A nanobody against the ribonuclease P protein of Mycoplasmopsis pulmonis

An arginine sits on a loop of the Mycoplasmopsis pulmonis ribonuclease P protein component, offering a positive charge and several hydrogen-bonding groups. Around it lie lysines and a few hydrophobic strand residues. This site is our nanobody's target. Every structure and every shift in binding here is predicted computationally, and none is confirmed by measurement.

The target: MKKIYHIRKNWEFQAIINSKRQVISKNLIFYYQRNNTFKIGVSIPKKFAGAVKRNFYKRQIMAILRDIQDLTNLEYKIVMIVRKNFMALDFLEKKKEIQKMLERFKNEKRK

The starting nanobody: EVQLVESGGGVVQPGGSLRLSCVASRILDDGDALAWYRQTPGNQRDWLATILDDEPDNYADSVKGRFTVSRDNAKNTVYLQMNSLRPEDTALYYCRDQVEGYWGQGTLVTVSS

Modelled complex:
Amino acid sequence: MKKIYHIRKNWEFQAIINSKRQVISKNLIFYYQRNNTFKIGVSIPKKFAGAVKRNFYKRQIMAILRDIQDLTNLEYKIVMIVRKNFMALDFLEKKKEIQKMLERFKNEKRK
Amino acid sequence: EVQLVESGGGVVQPGGSLRLSCVASRILDDGDALAWYRQTPGNQRDWLATILDDEPDNYADSVKGRFTVSRDNAKNTVYLQMNSLRPEDTALYYCRDQVEGYWGQGTLVTVSS
């Protein structure tokens, strides 16, 4: 996924979280705001893993997101926060859950 | 699927306090997320707060500092503690399962002199 789609600045993460617009599953929380260009950031709470593991899991998630067709057509900024149950998933399970959550998000926003 | 039953509504004076309960029909786990909403006649249901086991609770600005959510896992119950109540807090209060989208029936809160 190209770097132009990444949310990197802490203030931008916090602004999106503080919008309080959320979609919640067993495994993931999406905070979001409308935006003319797509952006996404991934947060893995420090209470779930040390820095090395968090970086590894972020890389896994970014690889999954890279393969999702038309993801960058969404006109939203999204902060994805992983939940405790996500940490126990294997790679294929993580991929399925991320895909399901994105489809749910798209369906809810079409209203 | 889960059934949610709210209770604890009633009539209270401005500045008063009230505690609402929401009892779930099954054991809740750390993958669940419950929320409180309220609705006045002719309006949409307004989100108030979300309760998560694995993240900090989150509140709408209109109730932050006055309302507190809590959870008693042994009783499969979540609570909404409402303090410093105002006439504009008069509404039907709903519990919702944010993961599956199920609603309770609501409990009425009236704040009146």

Numbering runs sequentially along each chain, without an antibody scheme. The arginine is the target's Arg83. At the start, the backbone of the binder's Asp30, Gly31 and Asp32, in CDR1, hydrogen-bonds to it, and Asp54, in CDR2, forms a salt bridge with it. Each variant is built from, and compared with, the best design so far.

Leucine in place of the binder's Gly31 leaves the predicted hold on the target looser. All three CDR1 backbone bonds to Arg83 disappear, as does Asp30's salt bridge to the target's Lys84, although Asp32 gains one to Arg83. The leucine finds no lasting contact, and its bulk may disturb the loop.

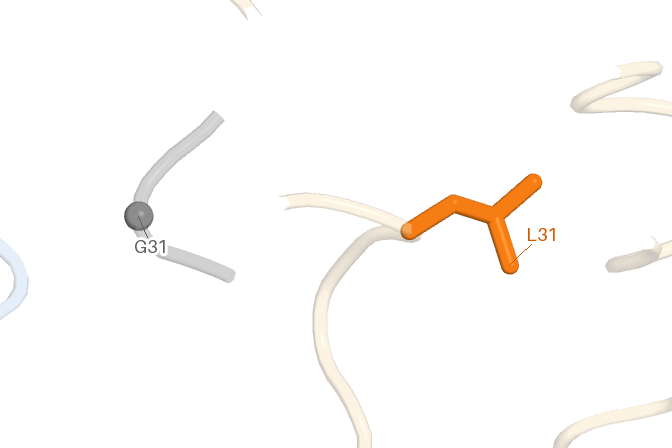
Leucine replacing Gly31, with the old binder overlaid on the new pose and no target residue near enough to draw; close-ups show old side chains gray, new ones orange and target residues blue. These views use one predicted model apiece and draw its polar contacts as dashes; the discussion ignores those that don't recur across predictions.

With alanine in place of Gly31 and phenylalanine in place of Tyr59, in CDR2, predicted binding comes out about equal. Alanine keeps the backbone bond to Arg83 and rests against the target's Lys26, so a methyl group seems to fit. Position 59 loses its backbone bond to the target's Lys20. Neither change is kept.

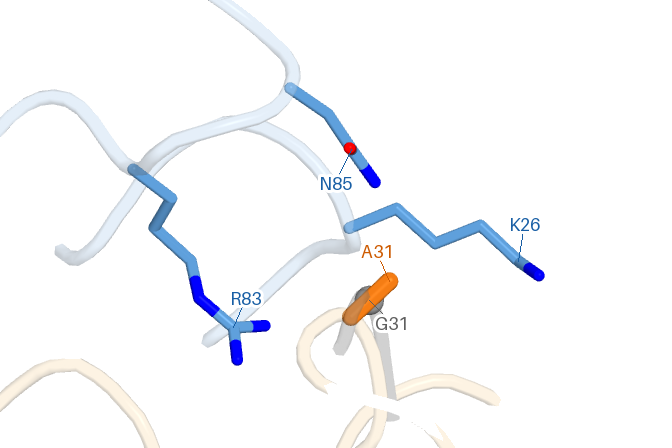
Alanine replacing Gly31, with the target's Lys26, Arg83 and Asn85.

If valine goes in place of Leu52 and tyrosine in place of Asn58, both in CDR2, binding is predicted to go down. Tyrosine gains contact with the target's Tyr31 and Ile81, but the shorter valine leaves its Ile24 for Arg83. Backbone bonds to the target's Lys47 and Arg104 also vanish, perhaps outweighing the gain.

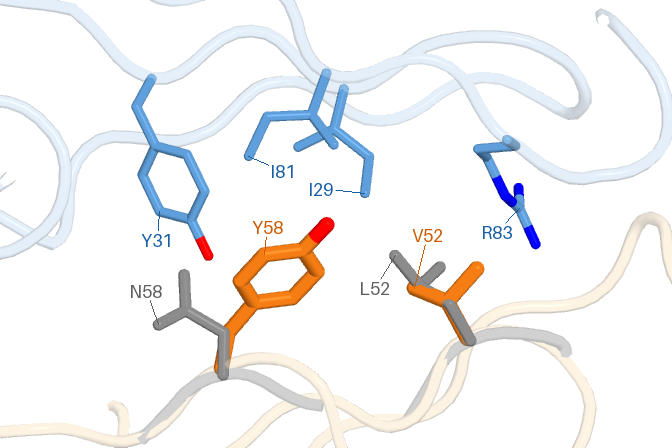
Valine at 52 and tyrosine at 58 near the target's Ile29, Tyr31, Ile81 and Arg83, with the old binder overlaid on the new pose.

What isoleucine in place of Leu52 and leucine in place of Glu55 do, in the model, is leave binding about as it was. Isoleucine keeps the target's Ile24 and adds Ile29 and Arg83. Leucine settles against the target's Ile29, Tyr31 and Ile81, where glutamate only grazed the surface. The added contacts bring no clear benefit, so the starting design stays.

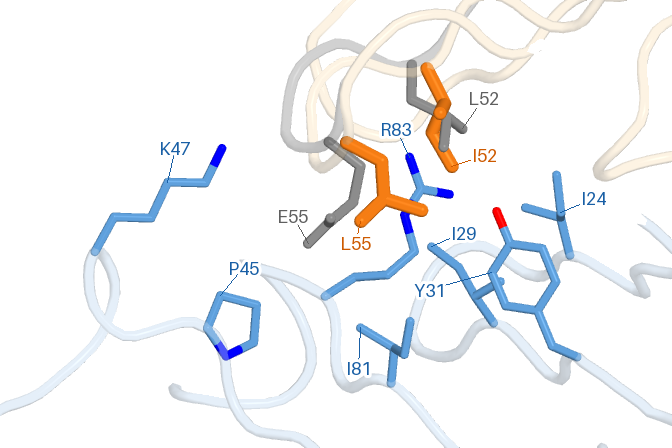
Isoleucine at 52 and leucine at 55, with target residues including Ile24, Ile29, Tyr31 and Ile81.

Serine in place of Thr50, in CDR2, and arginine in place of Asp54 leave the predicted hold far looser. No reliable pose emerges. Threonine had hydrogen-bonded to the target's Gln22, and aspartate had paired with Arg83. A positive charge among Arg83, Lys47 and Lys84 is a likely culprit, though the serine may contribute.

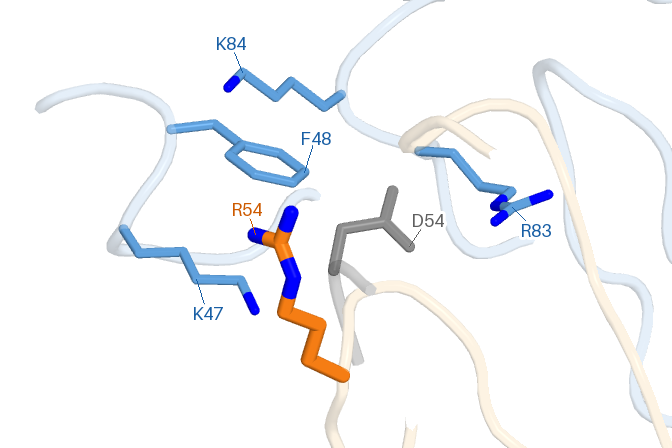
Arginine replacing Asp54, overlaid on the earlier pose beside the target's Lys47, Phe48, Arg83 and Lys84.

With serine in place of Asp32 and methionine in place of Gln98, in CDR3, predicted binding comes out stronger. The contacts don't explain it: position 32 keeps its backbone bond to Arg83, and position 98 still meets the target's Ile24 and Arg104. Methionine may suit the greasy Ile24 better, but either change could be responsible. This becomes the best design so far.

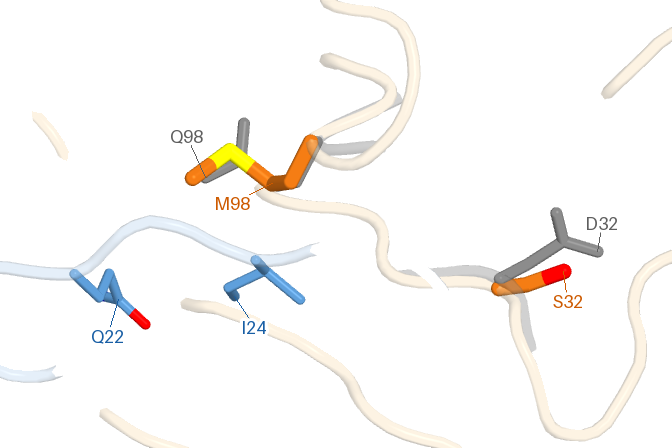
Serine at 32 and methionine at 98, with the target's Gln22 and Ile24.

If leucine goes in place of Gly31 on this new design, binding is expected to go down. The leucine retains its backbone bond to Arg83 and touches the target's Asn85, but neighboring Asp30 loses its own bond to Arg83.

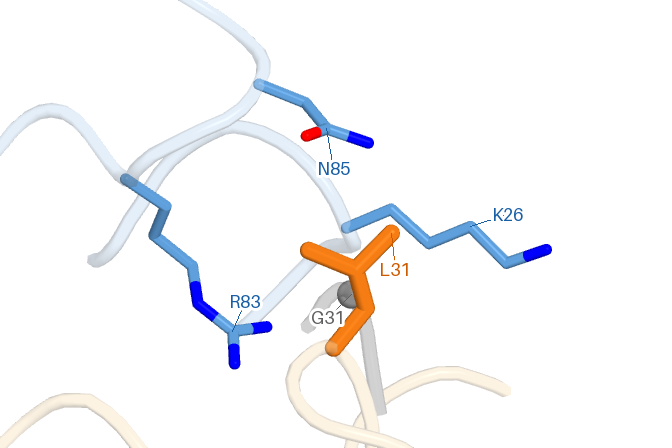
Leucine replacing Gly31, with the target's Lys26, Arg83 and Asn85.

Serine in place of Asn58 basically leaves predicted binding as it was. Asparagine's hydrogen bonds to the target's Lys20 and Tyr31 go, along with Asp30's links to Arg83 and Lys84. A new salt bridge from the binder's Asp53 to Arg83 may compensate. The change is set aside.

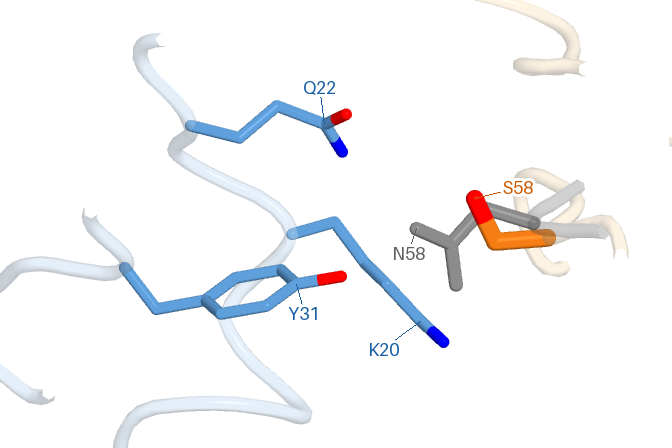
Serine replacing Asn58, with the target's Lys20, Gln22 and Tyr31.

Isoleucines in place of Glu55 and Asp57, in CDR2, leave the modelled hold tighter. Ile55 leans on the target's Ile29, which glutamate only brushed, while position 57 has no stable contact before or after. The binder's Met98 also reaches Gln22, and its Lys64 no longer sits near the like-charged Lys20. Hydrophobic contact at 55 plausibly helps, though the earlier variant with leucine there showed no gain. Both changes carry forward.

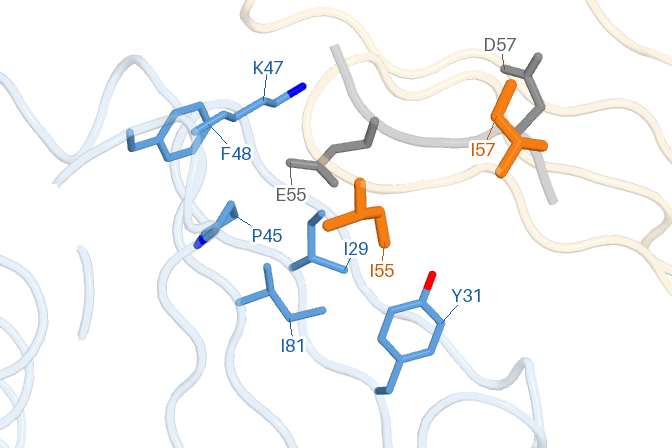
Isoleucines at 55 and 57, with target residues including Ile29, Tyr31 and Ile81.

With tyrosine in place of Gly31 and tryptophan in place of Val99, in CDR3, predicted binding comes out far weaker. The model cannot place the binder dependably. Glycine had bonded to Arg83, and valine lay against the target's Ser25 with a backbone bond to Arg104. Either large ring may be too much for its spot.

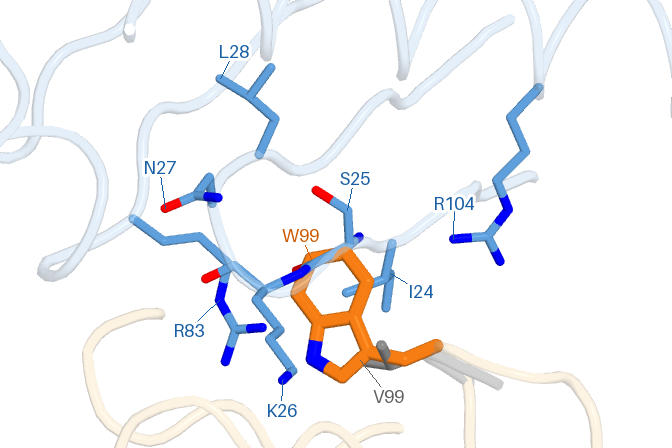
Tryptophan replacing Val99, overlaid on the earlier pose among target residues including Ser25, Lys26 and Arg104.

If tyrosines go in place of Ser32 and Val99, predicted binding falls a long way. Again the pose is uncertain. Both original residues are small and make backbone bonds to target arginines. An aromatic ring at 99 is common to this variant and the previous one, which suggests crowding without isolating it.

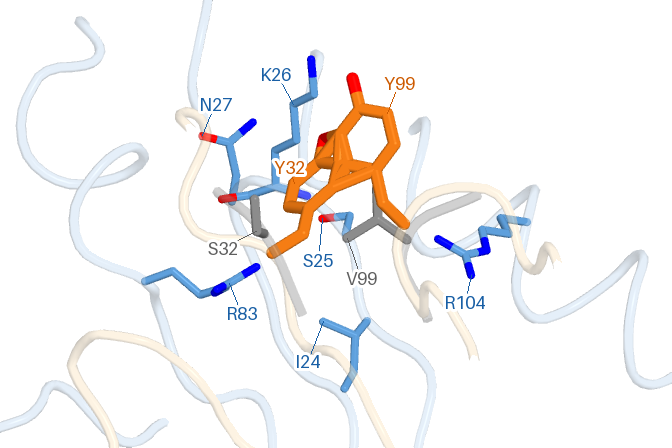
Tyrosines at 32 and 99, overlaid on the earlier pose near target residues including Ser25, Arg83 and Arg104.

What leucine in place of Gly31 does, now alongside the two isoleucines, is reduce predicted binding. It keeps its backbone bond and touches the target's Lys84, but Asp30 and Ser32 both lose their bonds to Arg83. In every background, this leucine costs at least one neighbor its grip on the arginine.

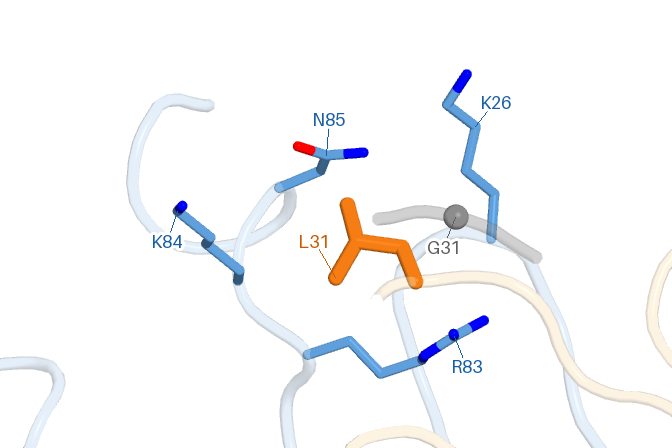
Leucine replacing Gly31, with the target's Lys26, Arg83, Lys84 and Asn85.

Proline in place of Thr50 leaves the computed hold far looser. The hydrogen bond to the target's Gln22 is gone, and proline makes no lasting contact. Lacking both a hydroxyl and a backbone NH, it may also distort the start of CDR2.

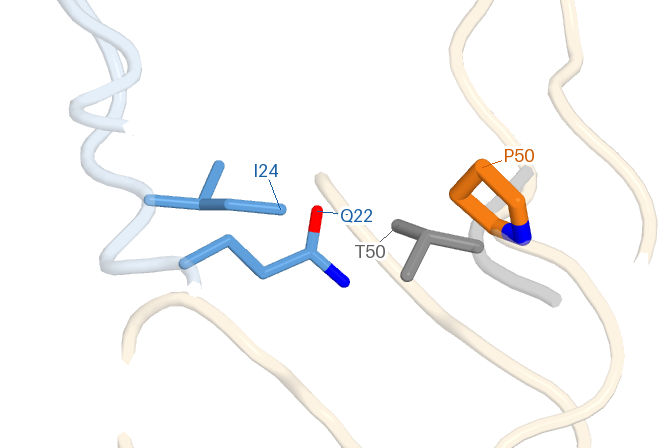
Proline replacing Thr50, with the target's Gln22 and Ile24.

With glutamate in place of Asp54, predicted binding comes out stronger. The salt bridge to Arg83 survives, and although a hydrogen bond to the backbone of Lys84 goes, the side chain now nestles against the target's Ile29, Pro45, Phe48 and Ile81. One extra methylene apparently lets it reach this hydrophobic patch while keeping its charge paired. This is the new best design so far.

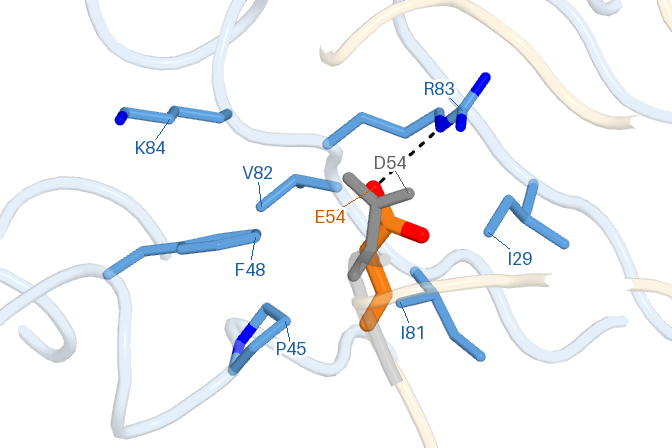
Glutamate replacing Asp54, with target residues including Ile29, Pro45, Phe48, Ile81 and Arg83.

If leucine goes in place of Ile55 and arginine in place of Tyr59, binding is predicted to drop sharply. Leucine touches the target's Tyr31 and Ile81 as isoleucine did, and Arg59 makes a backbone bond to Lys20, while Glu54 loses Ile81. These small shifts hardly explain the drop, though extra positive charge near Lys20 may hurt.

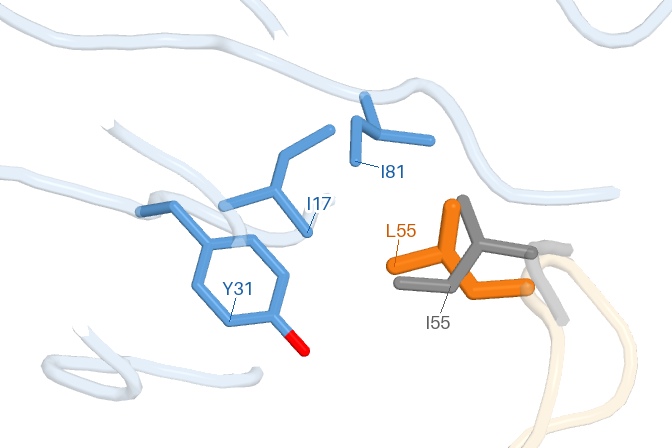
Leucine replacing Ile55, with the target's Ile17, Tyr31 and Ile81.

Tyrosines in place of Asp30 and Asp53 reduce predicted binding. Their backbone bonds to the target's Arg83 and Lys47 remain, but the salt bridge from position 30 to Lys84 is lost. Giving up two negative charges beside these basic residues is a plausible cost.

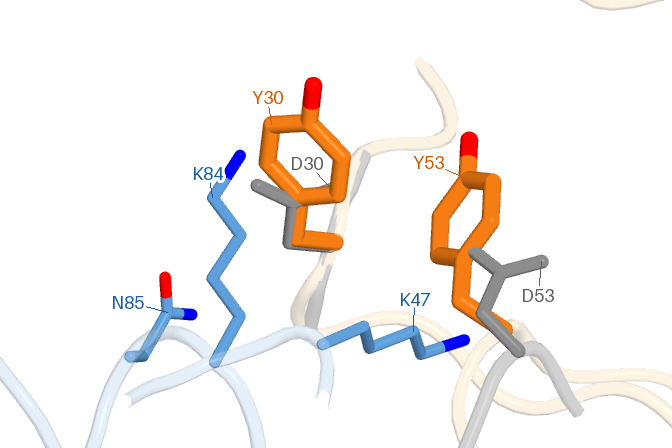
Tyrosines at 30 and 53, with the target's Lys47, Lys84 and Asn85.

The best design overall carries Ser32, Glu54, Ile55, Ile57 and Met98. It is predicted to bind far better than the starting nanobody, with a confidently modelled interface.

Its sequence: EVQLVESGGGVVQPGGSLRLSCVASRILDDGSALAWYRQTPGNQRDWLATILDEIPINYADSVKGRFTVSRDNAKNTVYLQMNSLRPEDTALYYCRDMVEGYWGQGTLVTVSS

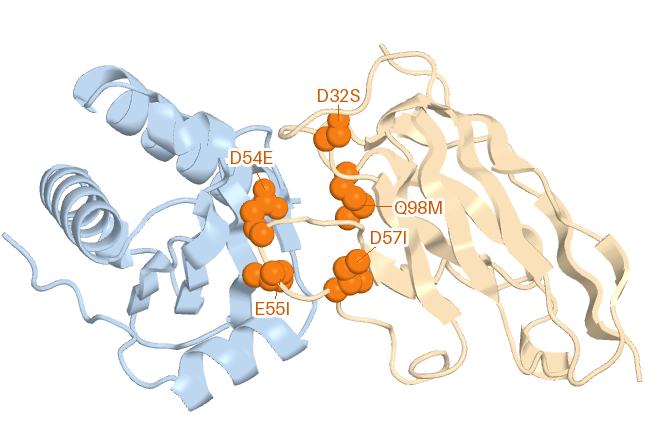
The whole final complex, with the target pale blue, the binder pale orange and the side chains that differ from the start as orange spheres.

The predictions favor a binder built around the target's Arg83. Binder positions 30 to 32 offer it backbone hydrogen bonds, with glycine or perhaps alanine at 31. Glutamate at 54 pairs with its charge and covers the neighboring hydrophobic patch, and this is the only gain traced to a single change. Aspartates at 30 and 53 look worth keeping near the target's lysines.

Along the target's strands, the favored arrangement has the binder's Thr50 bonding to Gln22, Leu52 and Met98 against Ile24, and Ile55 against Tyr31 and Ile81, with a compact Val99 beside Ser25. The predictions argue against leucine at 31 and proline at 50. Less certainly, since these came paired with other changes, they also discourage aromatic rings at 31, 32 or 99 and arginines at 54 or 59, facing an already positive surface.